Scientist: The target is a nitroreductase from Clostridia, with this sequence: MTIQKLMQNRYSVRSYSQMPLQPEHLAQILNAGRAAPTAANRQPQRVLVVRSEDGLERLGQCSRSLFGAPCALIVCTDRESAWQRQQDQFNSATMDASIVTTHMMLQAWDLGIGSCWVCAFDPDKVRRLFNIPDNWQIECLLPLGYPAADAAPGPNHSQRKPPEATVFDEQVPEQT

The starting design is a minibinder with this sequence: GLAAELEAFIREFLDKVKKNTENEQIQKRIDSFKEQLREQVGKLSDESARRLLEFRDKPDPTAEDLDRISSIFWRGLR

Predicted starting complex, target first:
């Protein structure tokens, strides 16, 4: 599969088989995250792997959006370790986590493993139940699993704004 | 024994489903199932093993049958 086809075909899976991930495939997914670029190579991402029955039950108390996945990642960042742009104080941690997580999502899809980027969760409960340090920001949950046979892309999966709405040549045109 | 018989049946079932689908993600899921099968099949409860063998009489297995067999297999490990 070409990289373009991979990026186009991947979709948010919300129905999973109960088959566990093979340990070597999970390792490949995590290694893809480690290979991702981060600002100034600061690597502020902190990824917690949840795959035990007890751990998934605990995480289920924090979010309704695990969809029965047999594995989930809690993607956090240490904002203090991230690159910070001096001019406007932009901190790269959330951006870096997004790059890392996208690499993991694409590697998973290439292995036949679906995922779903979840922002709908109770961060205080996640922090408490998984003993996440106060100085880490909890960026997202990432359920991982093989898609169930009835899994399909959502109706808007292929809808994209036209290129000229998101890509500009040289300057942004005068708005008024 | 029973474990060997069950492994052979499930492997044949998975091969039939893989042959009948063009869905690449389902094919990869089947390959992963086959790779884990020998290690796990001996861990099945007697009830789950019996339920799985009921599928021997079903012709032309589909992706929906894959979900049913997978559910019985992975939930049925002791």
């Amino acid at each position: 599969m070409t990289i373009q086809k991979l990026m186009q075909n991947r979709y948010s899976v919300r129905s999973y088989s109960q088959m566990p991930l093979q340990p070597e495939h999970l390792a490949q997914i995590l290694n893809a995250g480690r290979a991702a670029p981060t600002a100034a190579n600061r690597q502020p991402q902190r990824v917690l792997v949840v795959r035990s029955e007890d751990g998934l039950e605990r995480l289920g108390q924090c979010s309704r959006s695990l969809f029965g996945a047999p594995c989930a990642l809690i993607v956090c960042t240490d904002r203090e370790s991230a690159w910070q742009r001096q001019q406007d104080q932009f901190n790269s941690a959330t951006m870096d986590a997004s790059i890392v997580t996208t690499h993991m999502m694409l590697q998973a899809w290439d292995l036949g493993i679906g995922s779903c980027w979840v922002c709908a969760f109770d961060p205080d409960k996640v922090r408490r139940l998984f003993n996440i340090p106060d100085n880490w920001q909890i960026e997202c949950l990432l359920p991982l699993g093989y898609p169930a046979a009835d899994a399909a892309p959502g109706p808007n999966h292929s809808q994209r704004k036209p290129p000229e709405a998101t890509v500009f040549d040289e300057q942004v045109p005068e708005q008024t | 024994g029973l474990a060997a018989e069950l492994e052979a049946f499930i492997r044949e079932f998975l091969d039939k489903v893989k042959k009948n689908t063009e869905n690449e993600q389902i094919q990869k899921r089947i390959d992963s199932f086959k790779e884990q099968l020998r290690e796990q099949v001996g861990k099945l409860s007697d009830e789950s093993a019996r339920r799985l063998l009921e599928f021997r009489d079903k012709p032309d297995p589909t992706a929906e049958d894959l979900d049913r067999i997978s559910s019985i297999f992975w939930r049925g490990l002791r």

Colleague: All structures and binding changes here are computed predictions, unconfirmed by measurement.

Scientist: What comes of changing the binder's phenylalanine 33 to threonine and alanine 63 to phenylalanine?

Colleague: Computed binding goes down sharply, and no reliable complex emerges. In the parent, the best design so far, Phe33 on helix 2 rests against target Met19, while Ala63 on helix 4 grazes target Ala149. Threonine may give up a hydrophobic contact, or the new ring may crowd the interface.

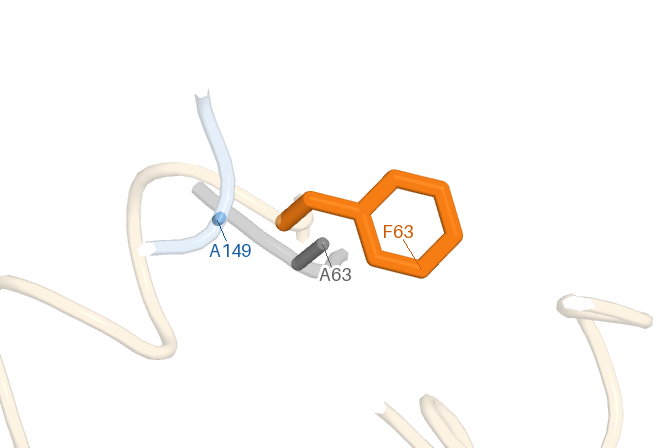
Alanine 63 to phenylalanine is shown near target Ala149, with the old side chain gray, the new one orange and target residues blue. In every panel, a dashed line is a polar contact in that particular model; the text counts only contacts that most of the models share.

Scientist: How about glutamate 24 to proline with aspartate 67 to asparagine?

Colleague: That candidate is a far poorer predicted binder, with no dependable placement. Binder Glu24 only brushes target Met1, but Asp67 lies against target Ala148 and Ala149, hydrogen bonding to the latter's backbone. Asparagine would remove a like charge near target Asp150, yet might alter that bond, and proline could distort helix 2.

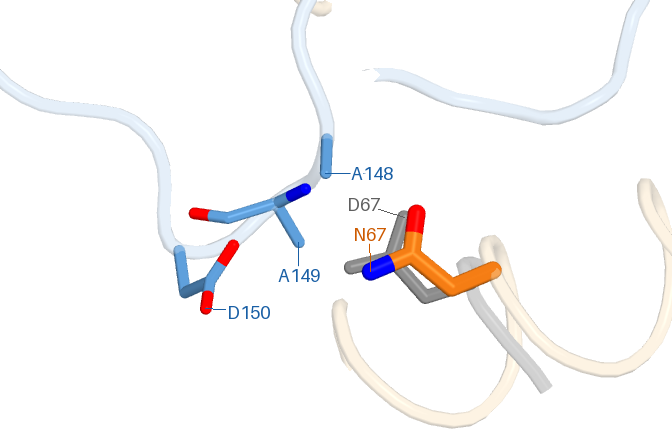
Aspartate 67 to asparagine appears with target Ala148, Ala149 and Asp150.

Scientist: And isoleucine 26 to leucine with lysine 28 to leucine?

Colleague: The pair is predicted to be very harmful, leaving the binding mode uncertain. Binder Ile26 hardly reaches the target, whereas Lys28 hydrogen bonds to the backbone of target Asp110 and lies along Leu111 and Gly112. A leucine side chain cannot make that bond, which may explain the loss.

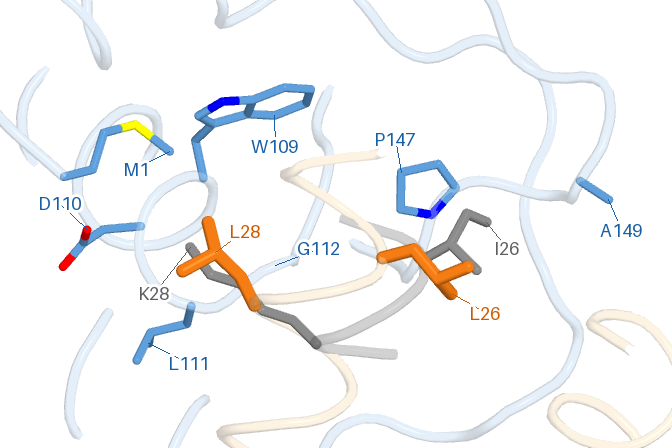
Lysine 28 to leucine and isoleucine 26 to leucine appear with target Asp110, Leu111, Gly112 and Pro147.

Scientist: What about glutamine 36 to methionine and alanine 49 to isoleucine?

Colleague: This candidate is a better predicted binder and becomes the parent. Binder Gln36 touches target Gln22, while Met36 reaches Met19 too, plausibly extending the hydrophobic patch beside binder Phe33. Binder Ser32 also settles against Gln22, and Glu35 no longer sits near the like charge of target Glu24. Ile49 has no lasting target contact, though it may contribute.

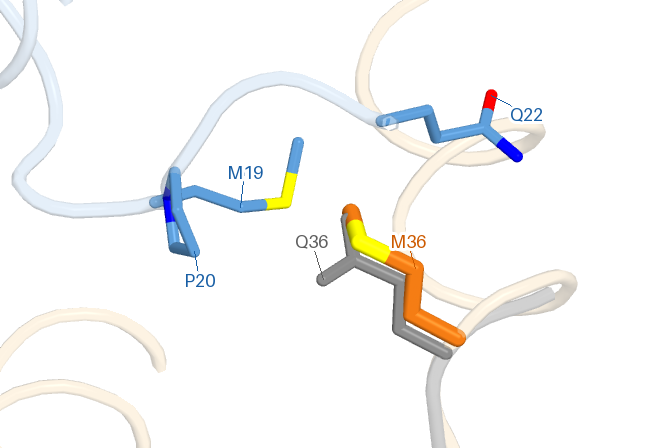
Glutamine 36 to methionine is shown with target Met19, Pro20 and Gln22.

Scientist: Suppose we change glutamine 25 to isoleucine, lysine 28 to asparagine, arginine 29 to tyrosine and serine 32 to histidine?

Colleague: That comes out far behind in the prediction, without a trustworthy pose. All four parent residues hydrogen bond to the target: Gln25, Lys28 and Arg29 to the backbones of Trp109, Asp110 and Pro147 respectively, and Ser32 to Gln22 and Tyr146. Replacing them together probably dismantles that network.

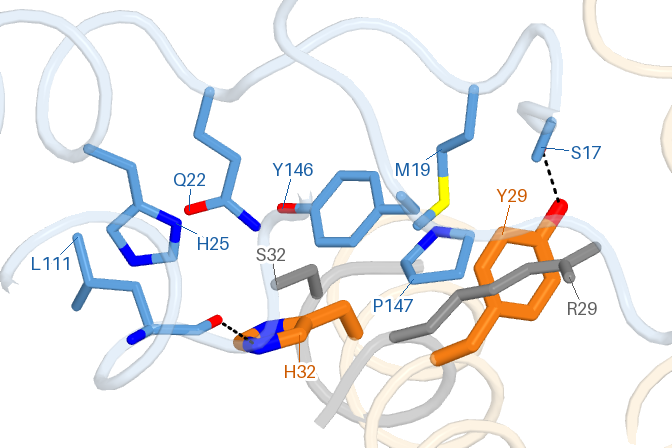
Arginine 29 to tyrosine and serine 32 to histidine appear with target Gln22, Tyr146 and Pro147.

Scientist: What of arginine 29 to serine, glutamate 35 to aspartate, glutamate 47 to alanine and serine 70 to asparagine?

Colleague: Computed binding goes up, and all four edits carry forward. Binder Asn70 hydrogen bonds to target Ser17, which the shorter serine only skims. Ser29 loses arginine's bond to target Pro147 but stays against Tyr146, and binder Gln25 gains contact with target Gly112. Residue 35 still grazes target Gln22, and residue 47 makes no steady contact. The new bond may help, but no edit is isolated.

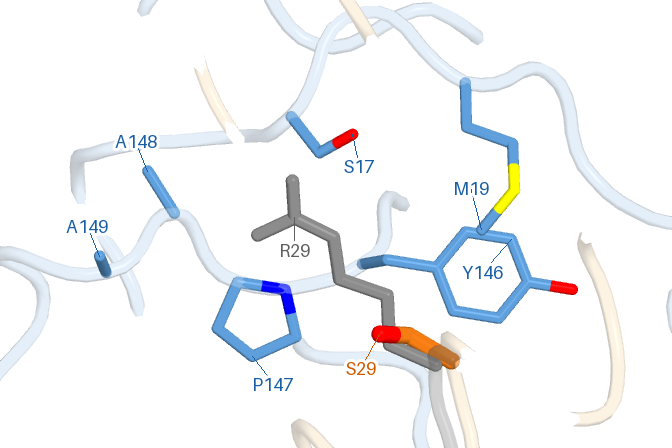
Arginine 29 to serine is shown with target Ser17, Met19, Tyr146 and Pro147.

Scientist: How do serine 71 to alanine and glycine 76 to alanine fare?

Colleague: They are computed to be favorable and join the parent. Binder residue 71 scarcely meets target Gln18 either way, and residue 76 has no stable contact. Alanine favors helices more than serine or glycine does, so helix 4 may be steadier. Binder Asp67 also ceases to sit close to target Asp150, possibly easing repulsion.

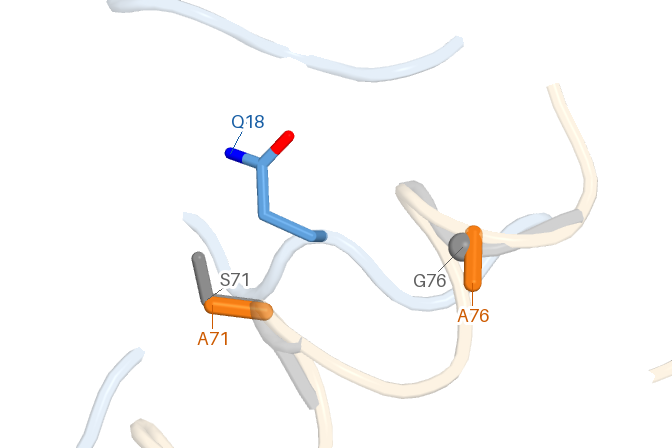
Serine 71 to alanine and glycine 76 to alanine appear with target Gln18.

Scientist: And isoleucine 30 to alanine with serine 48 to threonine?

Colleague: This candidate comes out ahead in the prediction and is the new parent. Neither binder position touches the target consistently, before or after, so the contacts don't explain the gain.

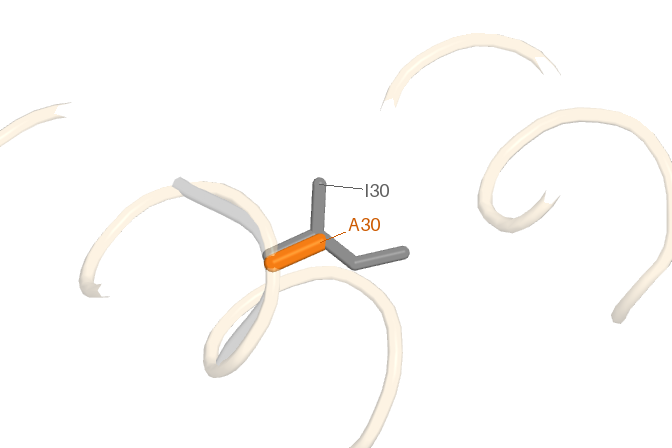
Isoleucine 30 to alanine is shown with no target residue near enough to draw.

Scientist: What happens with glutamine 40 to histidine and aspartate 57 to glutamate?

Colleague: Computed binding is about unchanged, so the parent stays. Neither the old nor the new side chains engage the target steadily.

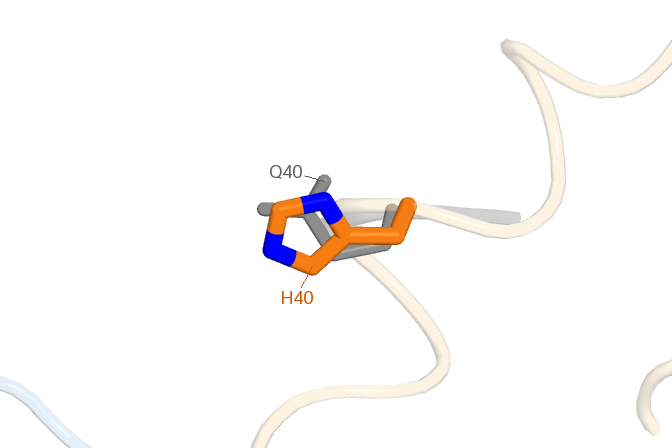
Glutamine 40 to histidine appears without any nearby target residue.

Scientist: What if aspartate 57 to glutamate comes with arginine 68 to lysine?

Colleague: The pair is predicted to be harmless, but offers no clear gain and isn't kept. Both edits preserve charge at binder positions lacking regular target contact, which may be why they matter little.

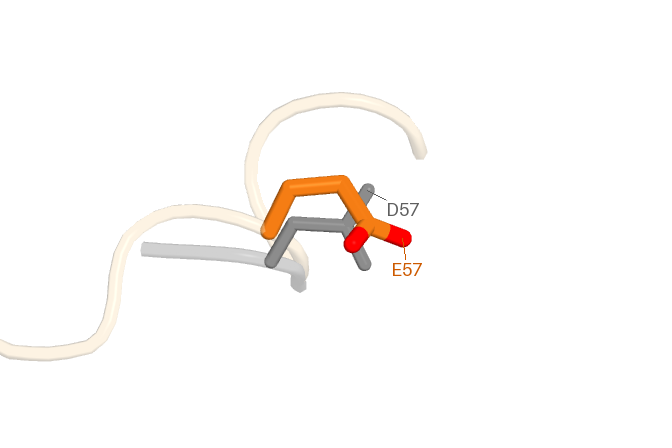
Aspartate 57 to glutamate is shown with no target residue in drawing range.

Scientist: How about glutamine 25 to arginine and tryptophan 74 to phenylalanine?

Colleague: Computed binding goes down steeply, and the binder cannot be placed with confidence. The parent's Gln25 bonds to the backbone of target Trp109 and nestles against Gly112 and Pro147, while its Trp74 spans target Gln18, Met19 and Pro20. Arginine may be too long for the first site, or phenylalanine too small for the second.

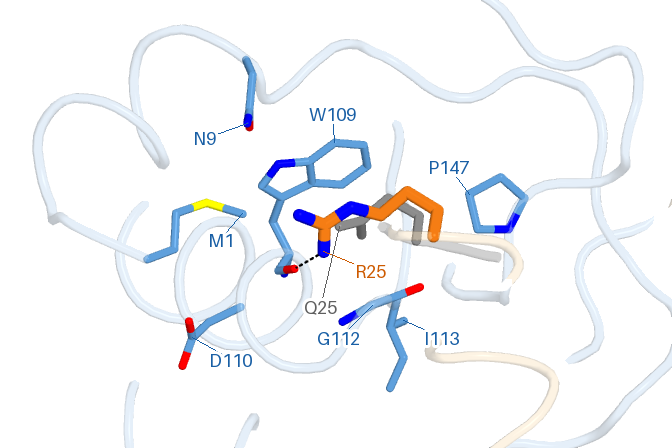
Glutamine 25 to arginine appears with target Trp109, Gly112 and Pro147.

Scientist: And lysine 28 to arginine, phenylalanine 33 to tyrosine, methionine 36 to arginine and alanine 71 to glutamate?

Colleague: Together they are computed to be strongly unfavorable, yielding no convincing complex. Binder Phe33 and Met36 both cover target Met19, where a hydroxyl or a charge may be costly to bury. Arginine might also miss Lys28's bond to target Asp110, while Ala71 has little contact to lose. The blame can't be apportioned.

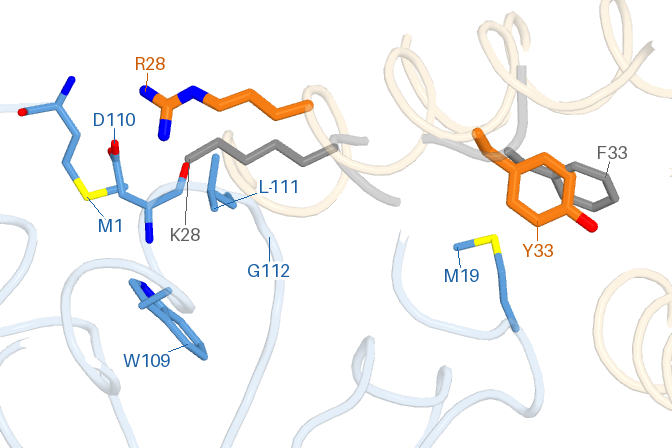
Lysine 28 to arginine and phenylalanine 33 to tyrosine are overlaid on the parent's pose, with target Met19, Asp110 and Leu111.

Scientist: What do asparagine 70 to glutamine and alanine 71 to leucine do?

Colleague: They make a poorer predicted binder. Gln70 keeps the bond to target Ser17 and reaches Met19, Leu71 leans on target Gln18, and binder Arg78 gains a salt bridge with target Glu53. However, helix 2 loses contacts the parent now has: Gln25 against target Pro147, and hydrogen bonds from Ser32 to target Tyr146 and Asp35 to target Gln22. Extra bulk on helix 4 may unseat helix 2.

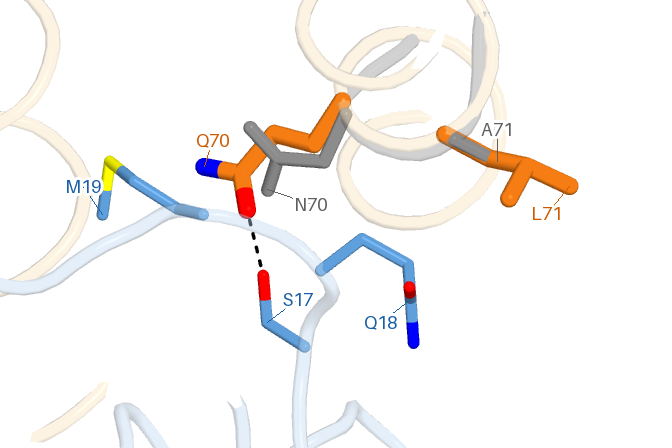
Asparagine 70 to glutamine and alanine 71 to leucine appear with target Ser17, Gln18 and Met19.

Scientist: What about lysine 28 to phenylalanine with aspartate 35 to serine?

Colleague: That candidate falls far behind in the prediction. Binder Ser35 still bonds to target Gln22, but Phe28 keeps only target Gly112, losing Leu111 and the Asp110 backbone bond. Binder Gln25 also loses its bond to target Trp109, and Arg75 its contact with target Gln18. Removing the lysine seems the likelier cause.

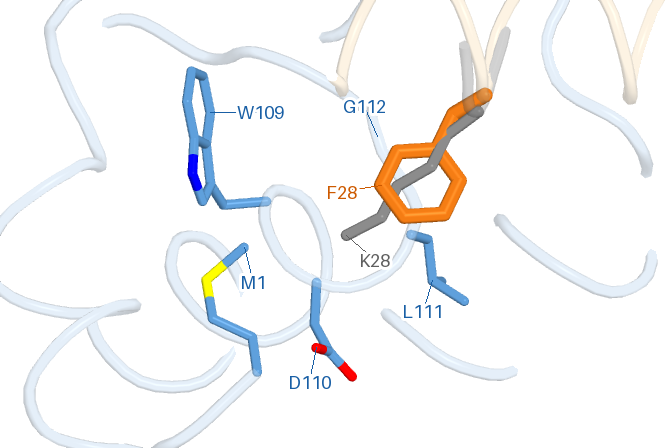
Lysine 28 to phenylalanine is shown with target Trp109, Asp110, Leu111 and Gly112.

Scientist: Suppose we combine serine 29 to threonine, aspartate 35 to glutamate, alanine 63 to valine and arginine 75 to glutamine?

Colleague: The combination is predicted to be very harmful. The first three positions keep their contacts, but binder Gln75 barely reaches target Gln18, where arginine rests. Binder Gln25 slips off target Pro147, and Asp67 again approaches the negative charge of target Asp150. These shifts may add up, though they don't clearly explain so large a drop.

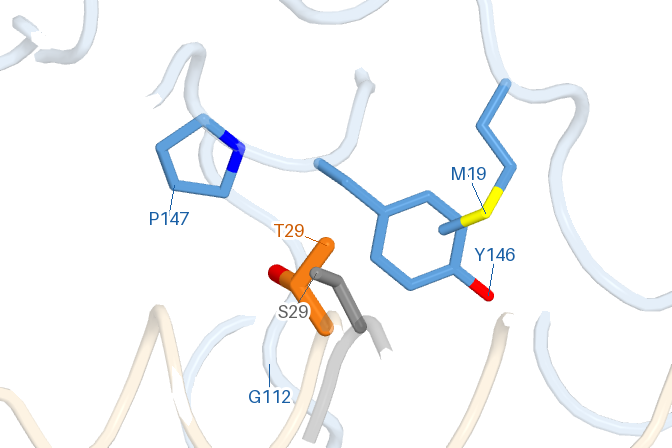
Serine 29 to threonine appears with target Met19, Gly112, Tyr146 and Pro147.

Scientist: And alanine 63 to isoleucine with glutamate 64 to tyrosine?

Colleague: They come out about level in the prediction, so the parent stands. Binder Ile63 touches target Ala149 as alanine does, and Tyr64 makes fuller contact there than glutamate. This spot appears to tolerate bulk without rewarding it.

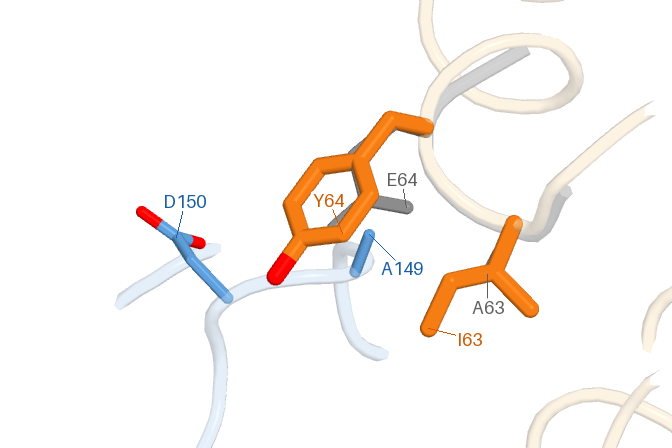
Glutamate 64 to tyrosine and alanine 63 to isoleucine appear with target Ala149 and Asp150.

Scientist: How do glutamate 24 to arginine and lysine 28 to tyrosine fare?

Colleague: Computed binding goes down. Binder Tyr28 stays against target Leu111 and Gly112 but lacks the Asp110 backbone bond. Arg24 settles on target Met1, and new hydrogen bonds link binder Gln25 to the backbone of target Gly112 and binder Arg78 to target Gln18. Those gains apparently don't make up for the lysine.

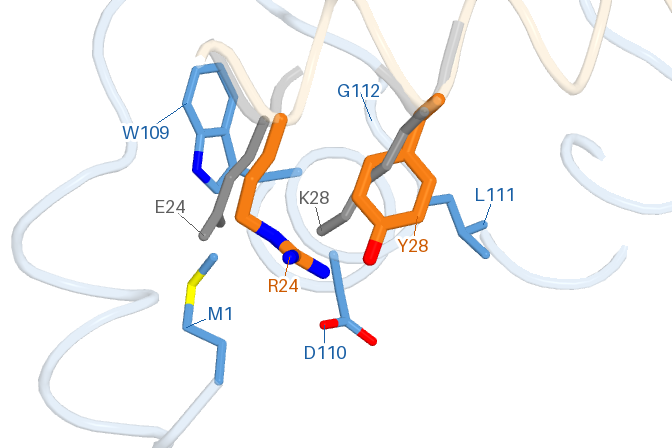
Lysine 28 to tyrosine and glutamate 24 to arginine appear with target Met1, Asp110, Leu111 and Gly112.

Scientist: Which design is best overall?

Colleague: The current parent, a far better predicted binder than the start, with a confidently modelled interface. It carries Ser29, Ala30, Asp35, Met36, Ala47, Thr48, Ile49, Asn70, Ala71 and Ala76, giving this sequence: GLAAELEAFIREFLDKVKKNTENEQIQKSADSFKDMLREQVGKLSDATIRRLLEFRDKPDPTAEDLDRINAIFWRALR

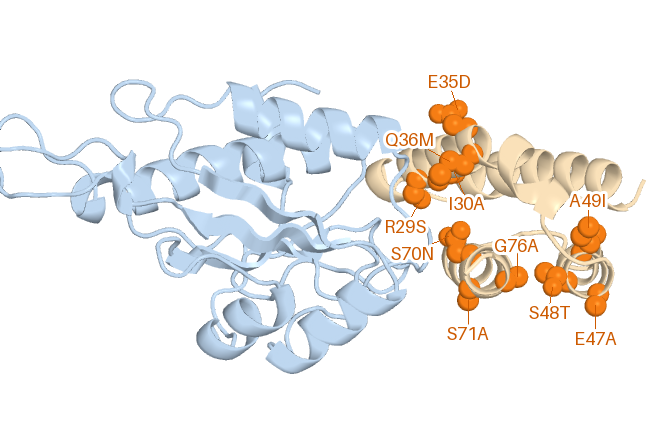
The final complex shows the target in pale blue and the binder in pale orange, with side chains that differ from the start as orange spheres.

Scientist: So what does this target want from a binder?

Colleague: On helix 2, the predictions favor hydrogen bond donors, Gln25 and Lys28, for the backbone of target Trp109 and Asp110. They favor small polar Ser29 and Ser32 against target Tyr146, with Ser32 and Asp35 bonding to target Gln22, and hydrophobic Phe33 and Met36 over target Met19.

On helix 4, they favor Trp74's broad ring across target Gln18 to Pro20, Arg75's long chain against Gln18, Asn70 bonding to target Ser17, and Asp67 bonding to the backbone of target Ala149 while staying clear of Asp150. Helix-friendly alanines suit binder positions 71 and 76.

Because the edits come in groups, each preference is an inference. Still, every candidate replacing Lys28 is a poorer predicted binder. The predictions also argue against making binder positions 33 and 36 more polar, or enlarging 70 and 71 together at the expense of helix 2's hydrogen bonds.